# An antibody Fv against biotin carboxyl carrier protein

This site on the biotin carboxyl carrier protein of acetyl-CoA carboxylase, from Alphaproteobacteria, mixes acidic side chains with exposed prolines, valines and a phenylalanine. Spread over strands and loops, they pose a familiar problem: a binder must cover the nonpolar surface while leaving nearby carboxylates and backbone groups either hydrated or paired.

Target sequence: MADTPPIDEAAIRTIAALLHETDLSEIEIVHGETKLRVARHVSPTPVTVAPPPVASAAPATAAPTGPAKAPEGAVLSPMVGTAYRAPEPGSRPFVDVGETVRVGQVVMIVEAMKTMNQIIAERAGTVTDIFVEDGQPVEYGEPLLAIA

Starting Fv: VH: QVQLTESGPGLVAPSQSLSITCTVSGFSLTDYAVHWVRQPPGKGLEWLVVIFGNGITEYNSALKSRLSISKDNSKSQVFLKMNSLQTDDTAMYYCARLTYSNYWGQGTTLTVSS VL: DIELTQSPATLSVTPGDSVSLSCRASQSIYRPLHWYQQKSHESPRLLIKYATRLVSGIPSRFSGSGSGTDFTLSINSVETEDFGMYFCQQSYGKPWTFGGGTKLEIK

Here is the predicted structure of the unmutated complex.
């Protein structure tokens, strides 16, 4: 094994401070064959974020205003992705039309960038409509289902 | 297997009321929503109303003042009532399960005429 | 109410031809748009659900495309059994509505 240089603790502390100051999650410095990687865990508050602009999958829709109204009680997709009605192919869907759901119940998944995002019912009630099929591409703000 | 069958009066005078029954088999009315759709002769389809398994209903707002839907889960029957019939209510009336699983009855013809 | 406009009203073709039927929504509805076939004296038959999903048991010559406001039903190599009426239907907003239909007839 090649000799490793001594750990520069001051450099590590400086990088850690810099991570904190810049709100970066990771800094990696490569010097010759030596790599120094300092990372911190960032736990972002779970929020619904606006997706990037509708990408080159841009809808051919020239809709004048987008949907004029979301359907009453709609649960909207928080991001661009692929909607799945079940936790895995061939399994039972999380919910069907006519089922009663509770606050906090998982009702669908939207996969974005290989991350499975659980869609949670924010109100209790009955599922009156499901607007998407399993494996369907969805946009930010697209209705997934309705709870009344 | 899944079947829906409509039965109704056939001929009704104007200003009278319609009562049509949808009898279902092969599934429970507590598990599935049932819709009513009508089709005037030579024309397209008009959605009227849905009743869900738990009894929640949603009506076509244009017709809501004249429509009533109910069901008897134990008899596997759904009932459509329509008041103040006019000649333009003449149509084939269907009951159906829509969207998910799609099953239609054969329909029953209503003629509104003197 | 969400209006669905189908075109053409009538399409006359010879078996073996490929055709496309158009349905346009009066507002964006994303994908809950469904296609039905109805032959004389029969109940409607679902062909395509959610714009693009072929219903089990329907021949693969049927396909659907589109989202938002413009939707297309395509039939590759029309067969004699395909003649009849075709309707689109939206389940985005209540009341649910149907298009006026396209008649596919033999030339």
């Amino acid at each position: 094994m090649a000799d490793t240089p001594p750990i520069d603790e001051a450099a590590i502390r400086t990088i850690a401070a810099l991570l904190h100051e810049t709100d970066l999650s990771e800094i990696e410095i490569v010097h010759g064959e030596t790599k120094l990687r300092v990372a911190r865990h960032v736990s972002p508050t779970p929020v619904t974020v606006a997706p990037p602009p509708v990408a080159s999958a841009a809808p051919a829709t020239a809709a004048p205003t987008g949907p004029a109204k979301a359907p009453e009680g709609a649960v909207l997709s928080p991001m661009v992705g692929t909607a799945y009605r079940a936790p895995e192919p061939g399994s039972r869907p999380f919910v069907d039309v006519g089922e009663t759901v509770r606050v906090g119940q998982v009702v669908m998944i939207v996969e974005a960038m290989k991350t499975m995002n659980q869609i949670i019912a924010e109100r209790a009630g009955t599922v009156t409509d499901i607007f998407v099929e399993d494996g369907q591409p969805v946009e930010y703000g697209e209705p997934l289902l309705a709870i009344a | 297997q899944v079947q829906l069958t409509e039965s109704g009066p056939g001929l009704v005078a104007p200003s009278q009321s319609l009562s049509i029954t949808c009898t279902v088999s092969g599934f429970s009315l507590t598990d599935y929503a049932v819709h009513w759709v009508r089709q005037p002769p030579g024309k397209g389809l008009e959605w009227l109303v849905v009743i869900f398994g738990n009894g929640i209903t949603e009506y076509n707002s244009a017709l809501k003042s004249r429509l009533s839907i109910s069901k008897d889960n134990s008899k596997s029957q759904v009932f459509l009532k329509m008041n103040s019939l006019q000649t333009d209510d003449t149509a084939m009336y269907y009951c159906a399960r829509l969207t998910y699983s799609n099953y239609w009855g054969q329909g029953t013809t209503l003629t509104v005429s003197s | 109410d969400i209006e669905l406009t189908q075109s053409p009203a009538t399409l006359s073709v010879t078996p073996g031809d490929s055709v496309s039927l158009s349905c346009r929504a009066s507002q964006s509805i994303y994908r809950p748009l469904h296609w039905y076939q109805q032959k004389s004296h029969e109940s409607p038959r679902l062909l395509i659900k959610y714009a693009t999903r072929l219903v089990s048991g329907i021949p693969s010559r049927f396909s659907g495309s589109g989202s938002g406001t413009d939707f297309t039903l395509s039939i590759n190599s029309v067969e004699t059994e395909d003649f009849g009426m075709y309707f689109c239907q939206q389940s985005y907003g209540k009341p649910w509505t149907f298009g006026g239909g396209t008649k596919l007839e033999i030339k």

All structures and binding effects here are computed by a model, not measured. Antibody residues are marked HC or LC for the heavy or light chain, and unmarked residues belong to the target. Numbering runs sequentially along each chain, without an antibody scheme. Each mutant is made from the best design so far and compared with it.

In the starting model, the light chain covers F131, P71 and P143, while LC K49 and LC K94 form salt bridges with E133 and D129, respectively. The heavy chain meets V97, T126 and T128 through CDR-H2, and R85 and D96 through CDR-H3.

## CDR-L1 and the heavy-chain loops

LC Y30R, in CDR-L1, is strongly disfavored by the calculation. The tyrosine lies against P67, E142 and P143, whereas with arginine the model cannot place the antibody reliably. A cation might seem a natural partner for E142, but the likely cost is the flat aromatic face, which suits proline rings. The starting design stays.

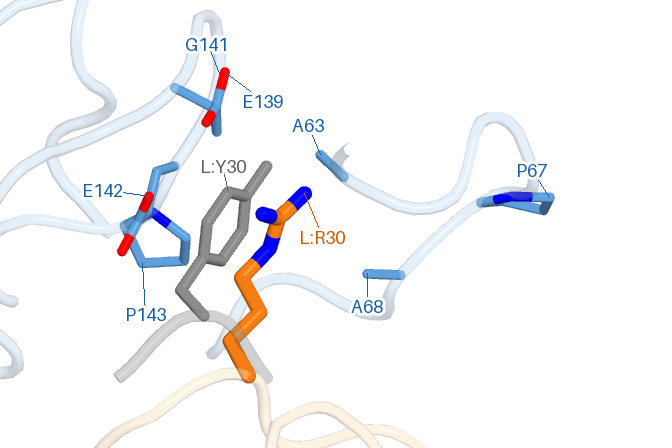
LC Y30R near P67, E142 and P143, with the old side chain in gray, the new one in orange and target residues in blue. Here and below, any dashes link polar atoms that lie close in one sampled model; some don't hold up in repeat predictions, and the text doesn't count them.

For HC E58Q in CDR-H2 together with HC Y100V in CDR-H3, the predicted effect is positive. HC E58 holds a negative charge close to D129; glutamine keeps about the same shape, drops the charge and rests against T128. HC Y100 touches D96 and hydrogen-bonds to R85, while the valine makes no lasting contact. Elsewhere, LC R53 gains a salt bridge with E133. Relief of repulsion is a plausible explanation, but neither substitution is tested alone. Both are carried forward.

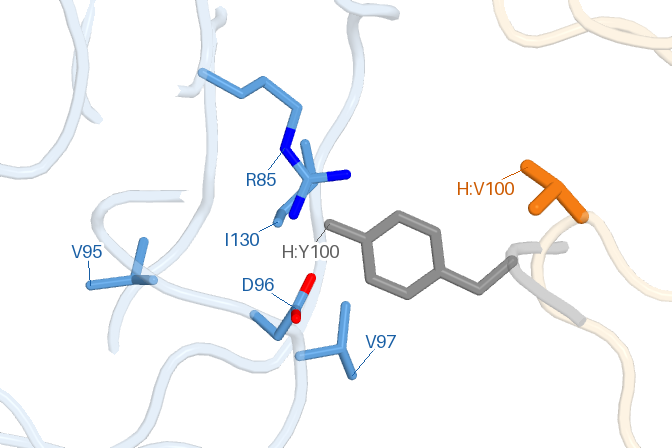
HC Y100V with R85, D96 and V97.

## CDR-L2, CDR-L3 and CDR-H2 along T128 to E133

Combining LC Y50M in CDR-L2 with LC S91D in CDR-L3 has a large negative predicted effect. The tyrosine contacts F131 and E133 and hydrogen-bonds to the I130 backbone. Methionine covers F131, V132 and E133 but has no hydroxyl to make that bond. At LC 91, serine and aspartate alike only graze D129 and F131, though aspartate brings another negative charge near D129. The lost bond, the added charge or both could be responsible, and the pair is dropped.

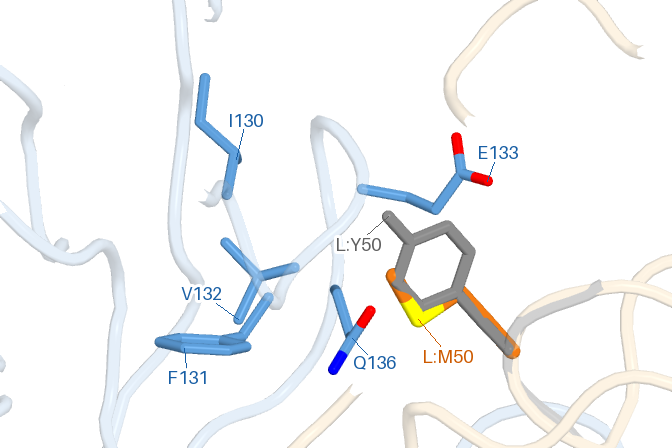
LC Y50M beside I130, F131, V132 and E133, with the old binder superposed on the new pose.

HC F52Y, in CDR-H2, is disfavored by the calculation. Either ring sits against V97 and T128, and the tyrosine adds a hydrogen bond to the T128 backbone. The pose also shifts, which suggests that accommodating the hydroxyl costs more than the bond returns. Phenylalanine stays.

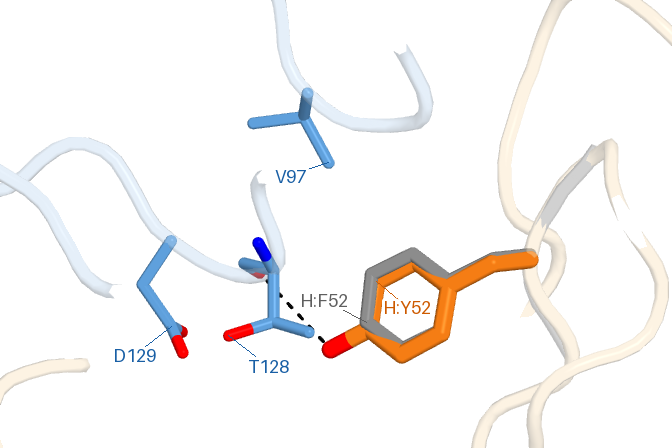
HC F52Y near V97, T128 and D129, with the old binder superposed on the new pose.

## CDR-L1 at E142 and P143

The predicted effect of LC Y30S is strongly negative. In the best design so far, this tyrosine leans on E142 and P143; with serine, no dependable pose emerges. Serine has a hydroxyl but lacks the ring's reach and surface, so it probably leaves this patch uncovered.

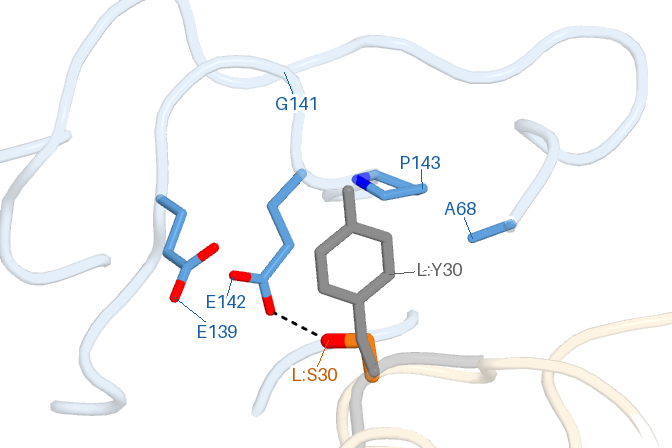
LC Y30S with E139, E142 and P143.

LC Y30R, now made alongside the retained heavy-chain changes, is again strongly disfavored by the calculation. The tyrosine's contacts with E142 and P143 once more give way to an uncertain placement, so the altered heavy chain does not make arginine acceptable here.

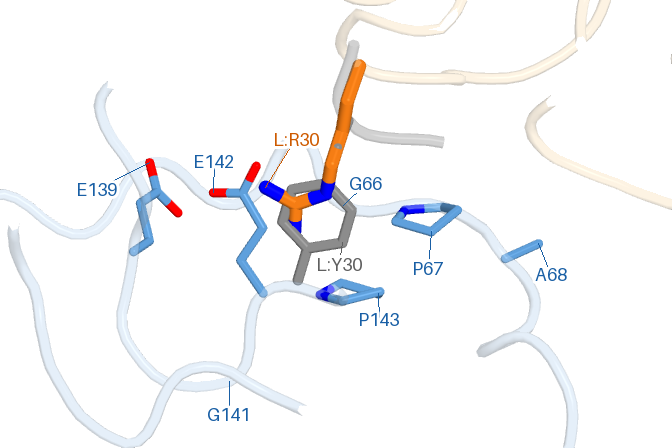
LC Y30R among P67, A68, E142 and P143.

With LC Y30M, the predicted effect is also large and negative. This mutant has an interpretable pose: methionine keeps the contact with E142 but loses P143, and a new hydrogen bond from HC N54 to T100 does not compensate. Since charged, small polar and flexible nonpolar replacements all fare badly, the simplest inference is that the ring's fit against P143 matters. LC Y30 is retained.

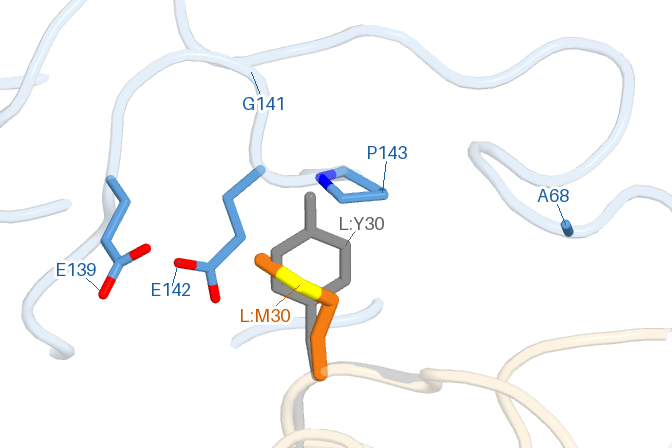
LC Y30M beside G141, E142 and P143.

## Around P71 and T128

LC Y92I, in CDR-L3, is essentially neutral in the calculation. The tyrosine touches P71 and P143 and hydrogen-bonds to the K69 backbone. Isoleucine gives up the bond, keeps both prolines and also reaches F131, so extra nonpolar contact may balance the loss. The best design so far keeps its tyrosine.

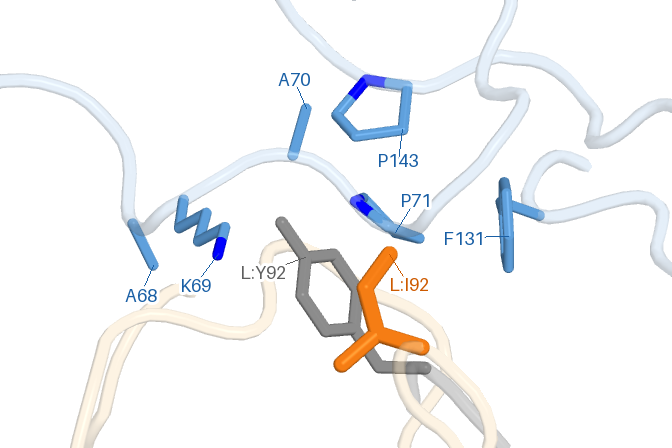
LC Y92I with K69, P71, F131 and P143.

The calculation strongly disfavors HC Q58R paired with LC Y92R. Beforehand, the glutamine rests on T128 and the tyrosine engages K69, P71 and P143; afterwards, the complex is too uncertain to assign contacts. A charged group may be ill suited to the proline patch, although either arginine could be at fault. An acidic target does not necessarily reward added positive charge, and neither substitution is kept.

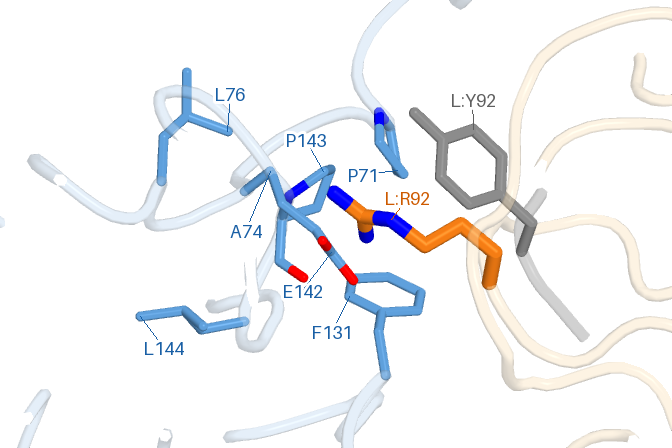
LC Y92R near P71, F131 and P143, with the mutant superposed on the earlier design's pose.

HC F52Q, made together with LC Q27W in CDR-L1, has a negative predicted effect. Glutamine at HC 52 keeps T128 but loses the phenylalanine's contact with V97. LC Q27 only brushes P67, A68 and K69, whereas tryptophan settles against P67. LC Y30 picks up E139, but HC Q58 leaves T128, the salt bridge from LC R53 to E133 breaks, and LC Y92 loses its bond to the K69 backbone. These scattered changes cannot be assigned to one substitution, and both are discarded.

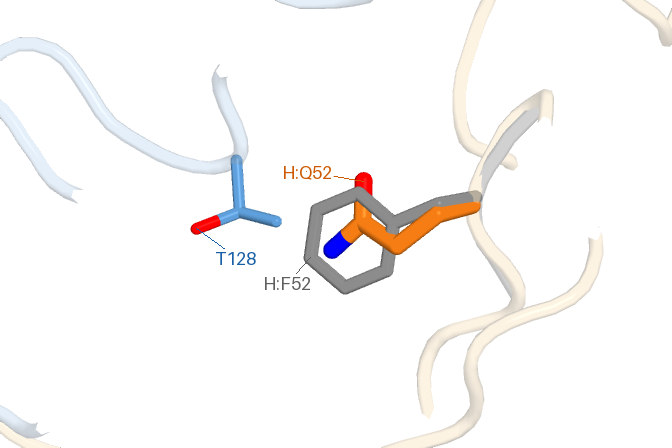
HC F52Q beside T128, with the old binder superposed on the new pose.

## CDR-H3 and the light-chain loops

HC T99S, in CDR-H3, is favored by the calculation and joins the best design so far. Neither threonine nor serine touches the target consistently, so the contacts do not explain the gain. Removing a methyl group might change how the loop sits, but that is conjecture.

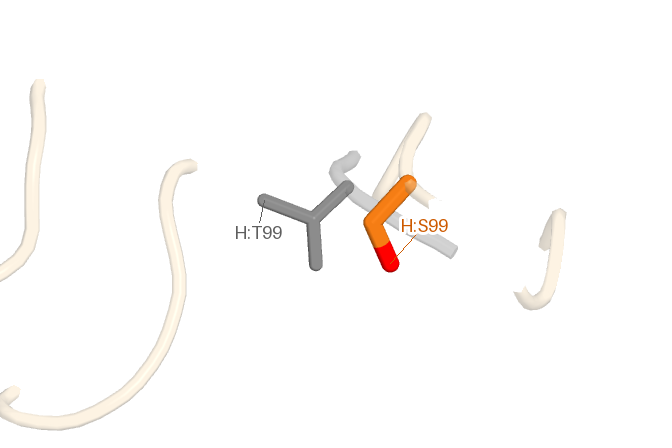
HC T99S, with no target residue close enough to be drawn.

For LC R31E in CDR-L1 combined with LC Y92M, the predicted effect is strongly negative. The arginine lies against Q136, and the tyrosine contacts P71, P143 and the K69 backbone; the mutant has no reliable placement. Because LC 92 tolerates isoleucine, suspicion falls on the charge reversal facing an acidic surface. Methionine need not behave like isoleucine, however, so the cause remains open. Both original residues stay.

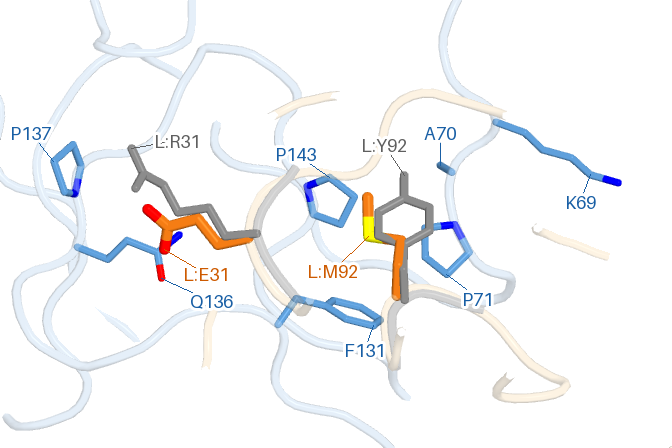
LC Y92M and LC R31E near P71, F131, Q136 and P143, with the mutant superposed on the earlier design's pose.

## CDR-H2 at V97, T126 and T128

HC F52Y with HC I56L leaves the prediction about unchanged, and the pair is not adopted. The tyrosine preserves the ring contacts with V97 and T128 and adds a bond to the T128 backbone, and the pose shifts. At HC 56, leucine sits against T126, which isoleucine only skims.

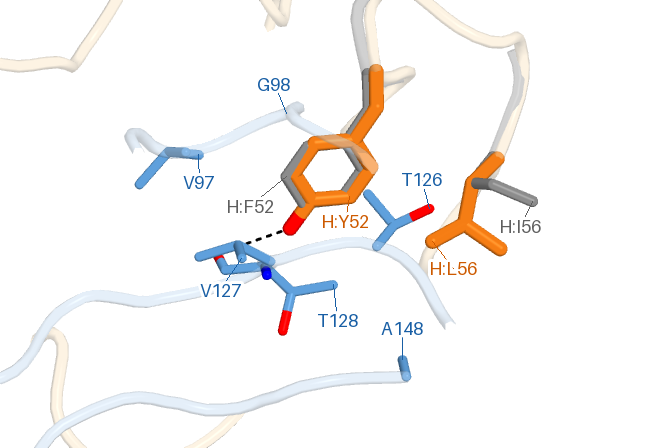
HC F52Y and HC I56L with V97, T126 and T128.

HC F52Y alone, on the same background, is disfavored by the calculation. Again it keeps V97 and T128, gains the backbone bond and moves the pose. Comparison with the preceding mutant suggests that HC I56L offsets the tyrosine's cost, perhaps through T126. Whether leucine would help beside the retained HC F52 is untested.

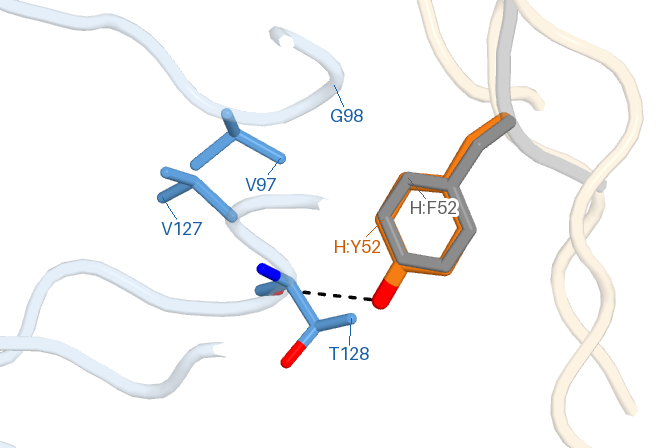
HC F52Y near V97, G98, V127 and T128.

## CDR-L3 at K69 to P71

The predicted effect of LC G93L is positive, and the substitution is kept. Glycine makes no persistent contact, whereas leucine lies along K69, A70 and P71. The pose shifts, LC Q27 comes against A68, and LC Y92 loses its hydrogen bond to the K69 backbone. The new nonpolar contact seems to outweigh that bond, which fits the neutral result for LC Y92I.

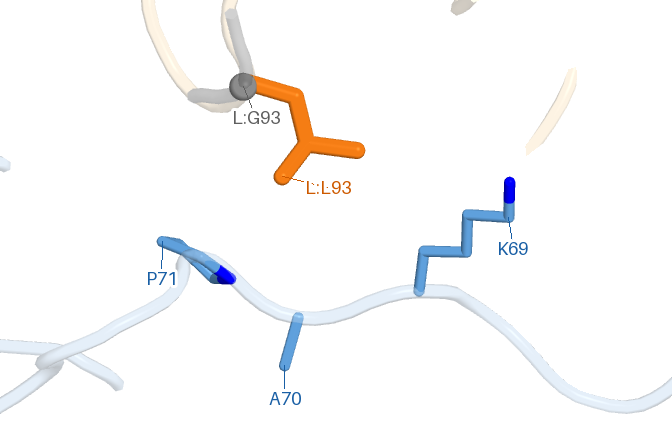
LC G93L with K69, A70 and P71.

## The whole interface

The best design overall carries HC E58Q, HC T99S, HC Y100V and LC G93L. The calculation strongly favors it over the start, and its interface is predicted with confidence.

Final Fv: VH: QVQLTESGPGLVAPSQSLSITCTVSGFSLTDYAVHWVRQPPGKGLEWLVVIFGNGITQYNSALKSRLSISKDNSKSQVFLKMNSLQTDDTAMYYCARLSVSNYWGQGTTLTVSS VL: DIELTQSPATLSVTPGDSVSLSCRASQSIYRPLHWYQQKSHESPRLLIKYATRLVSGIPSRFSGSGSGTDFTLSINSVETEDFGMYFCQQSYLKPWTFGGGTKLEIK

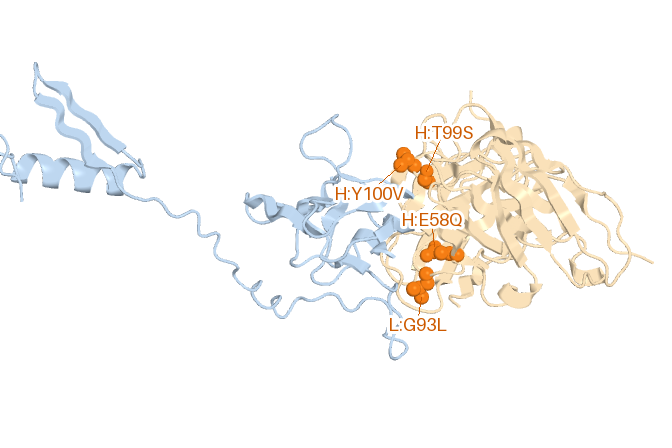
The whole final complex, with the target in pale blue, the binder in pale orange and side chains that differ from the start as orange spheres.

The predictions favor a light chain that covers the target's prolines and F131. The clearest preference is for tyrosine at LC 30, against E139, E142 and P143. LC 92 accepts tyrosine or isoleucine over P71 and P143, and leucine at LC 93 extends the coverage along K69 and A70. LC Y50 both covers F131 and bonds to the I130 backbone, although its replacement is tested only in a pair.

In the modelled complex, positive charges have specific partners: LC R53 pairs with E133, LC K94 pairs with D129, and LC R31 rests on Q136. On the heavy chain, the predictions favor phenylalanine at HC 52 against V97 and T128, serine at HC 99, and a neutral glutamine at HC 58 together with valine at HC 100.

They argue against removing the ring at LC 30 and against adding a hydroxyl at HC 52 on its own, despite the hydrogen bond it makes. Less directly, the paired mutants caution against acidic side chains at LC 31, LC 91 and HC 58, and against introducing arginines merely because the target is acidic.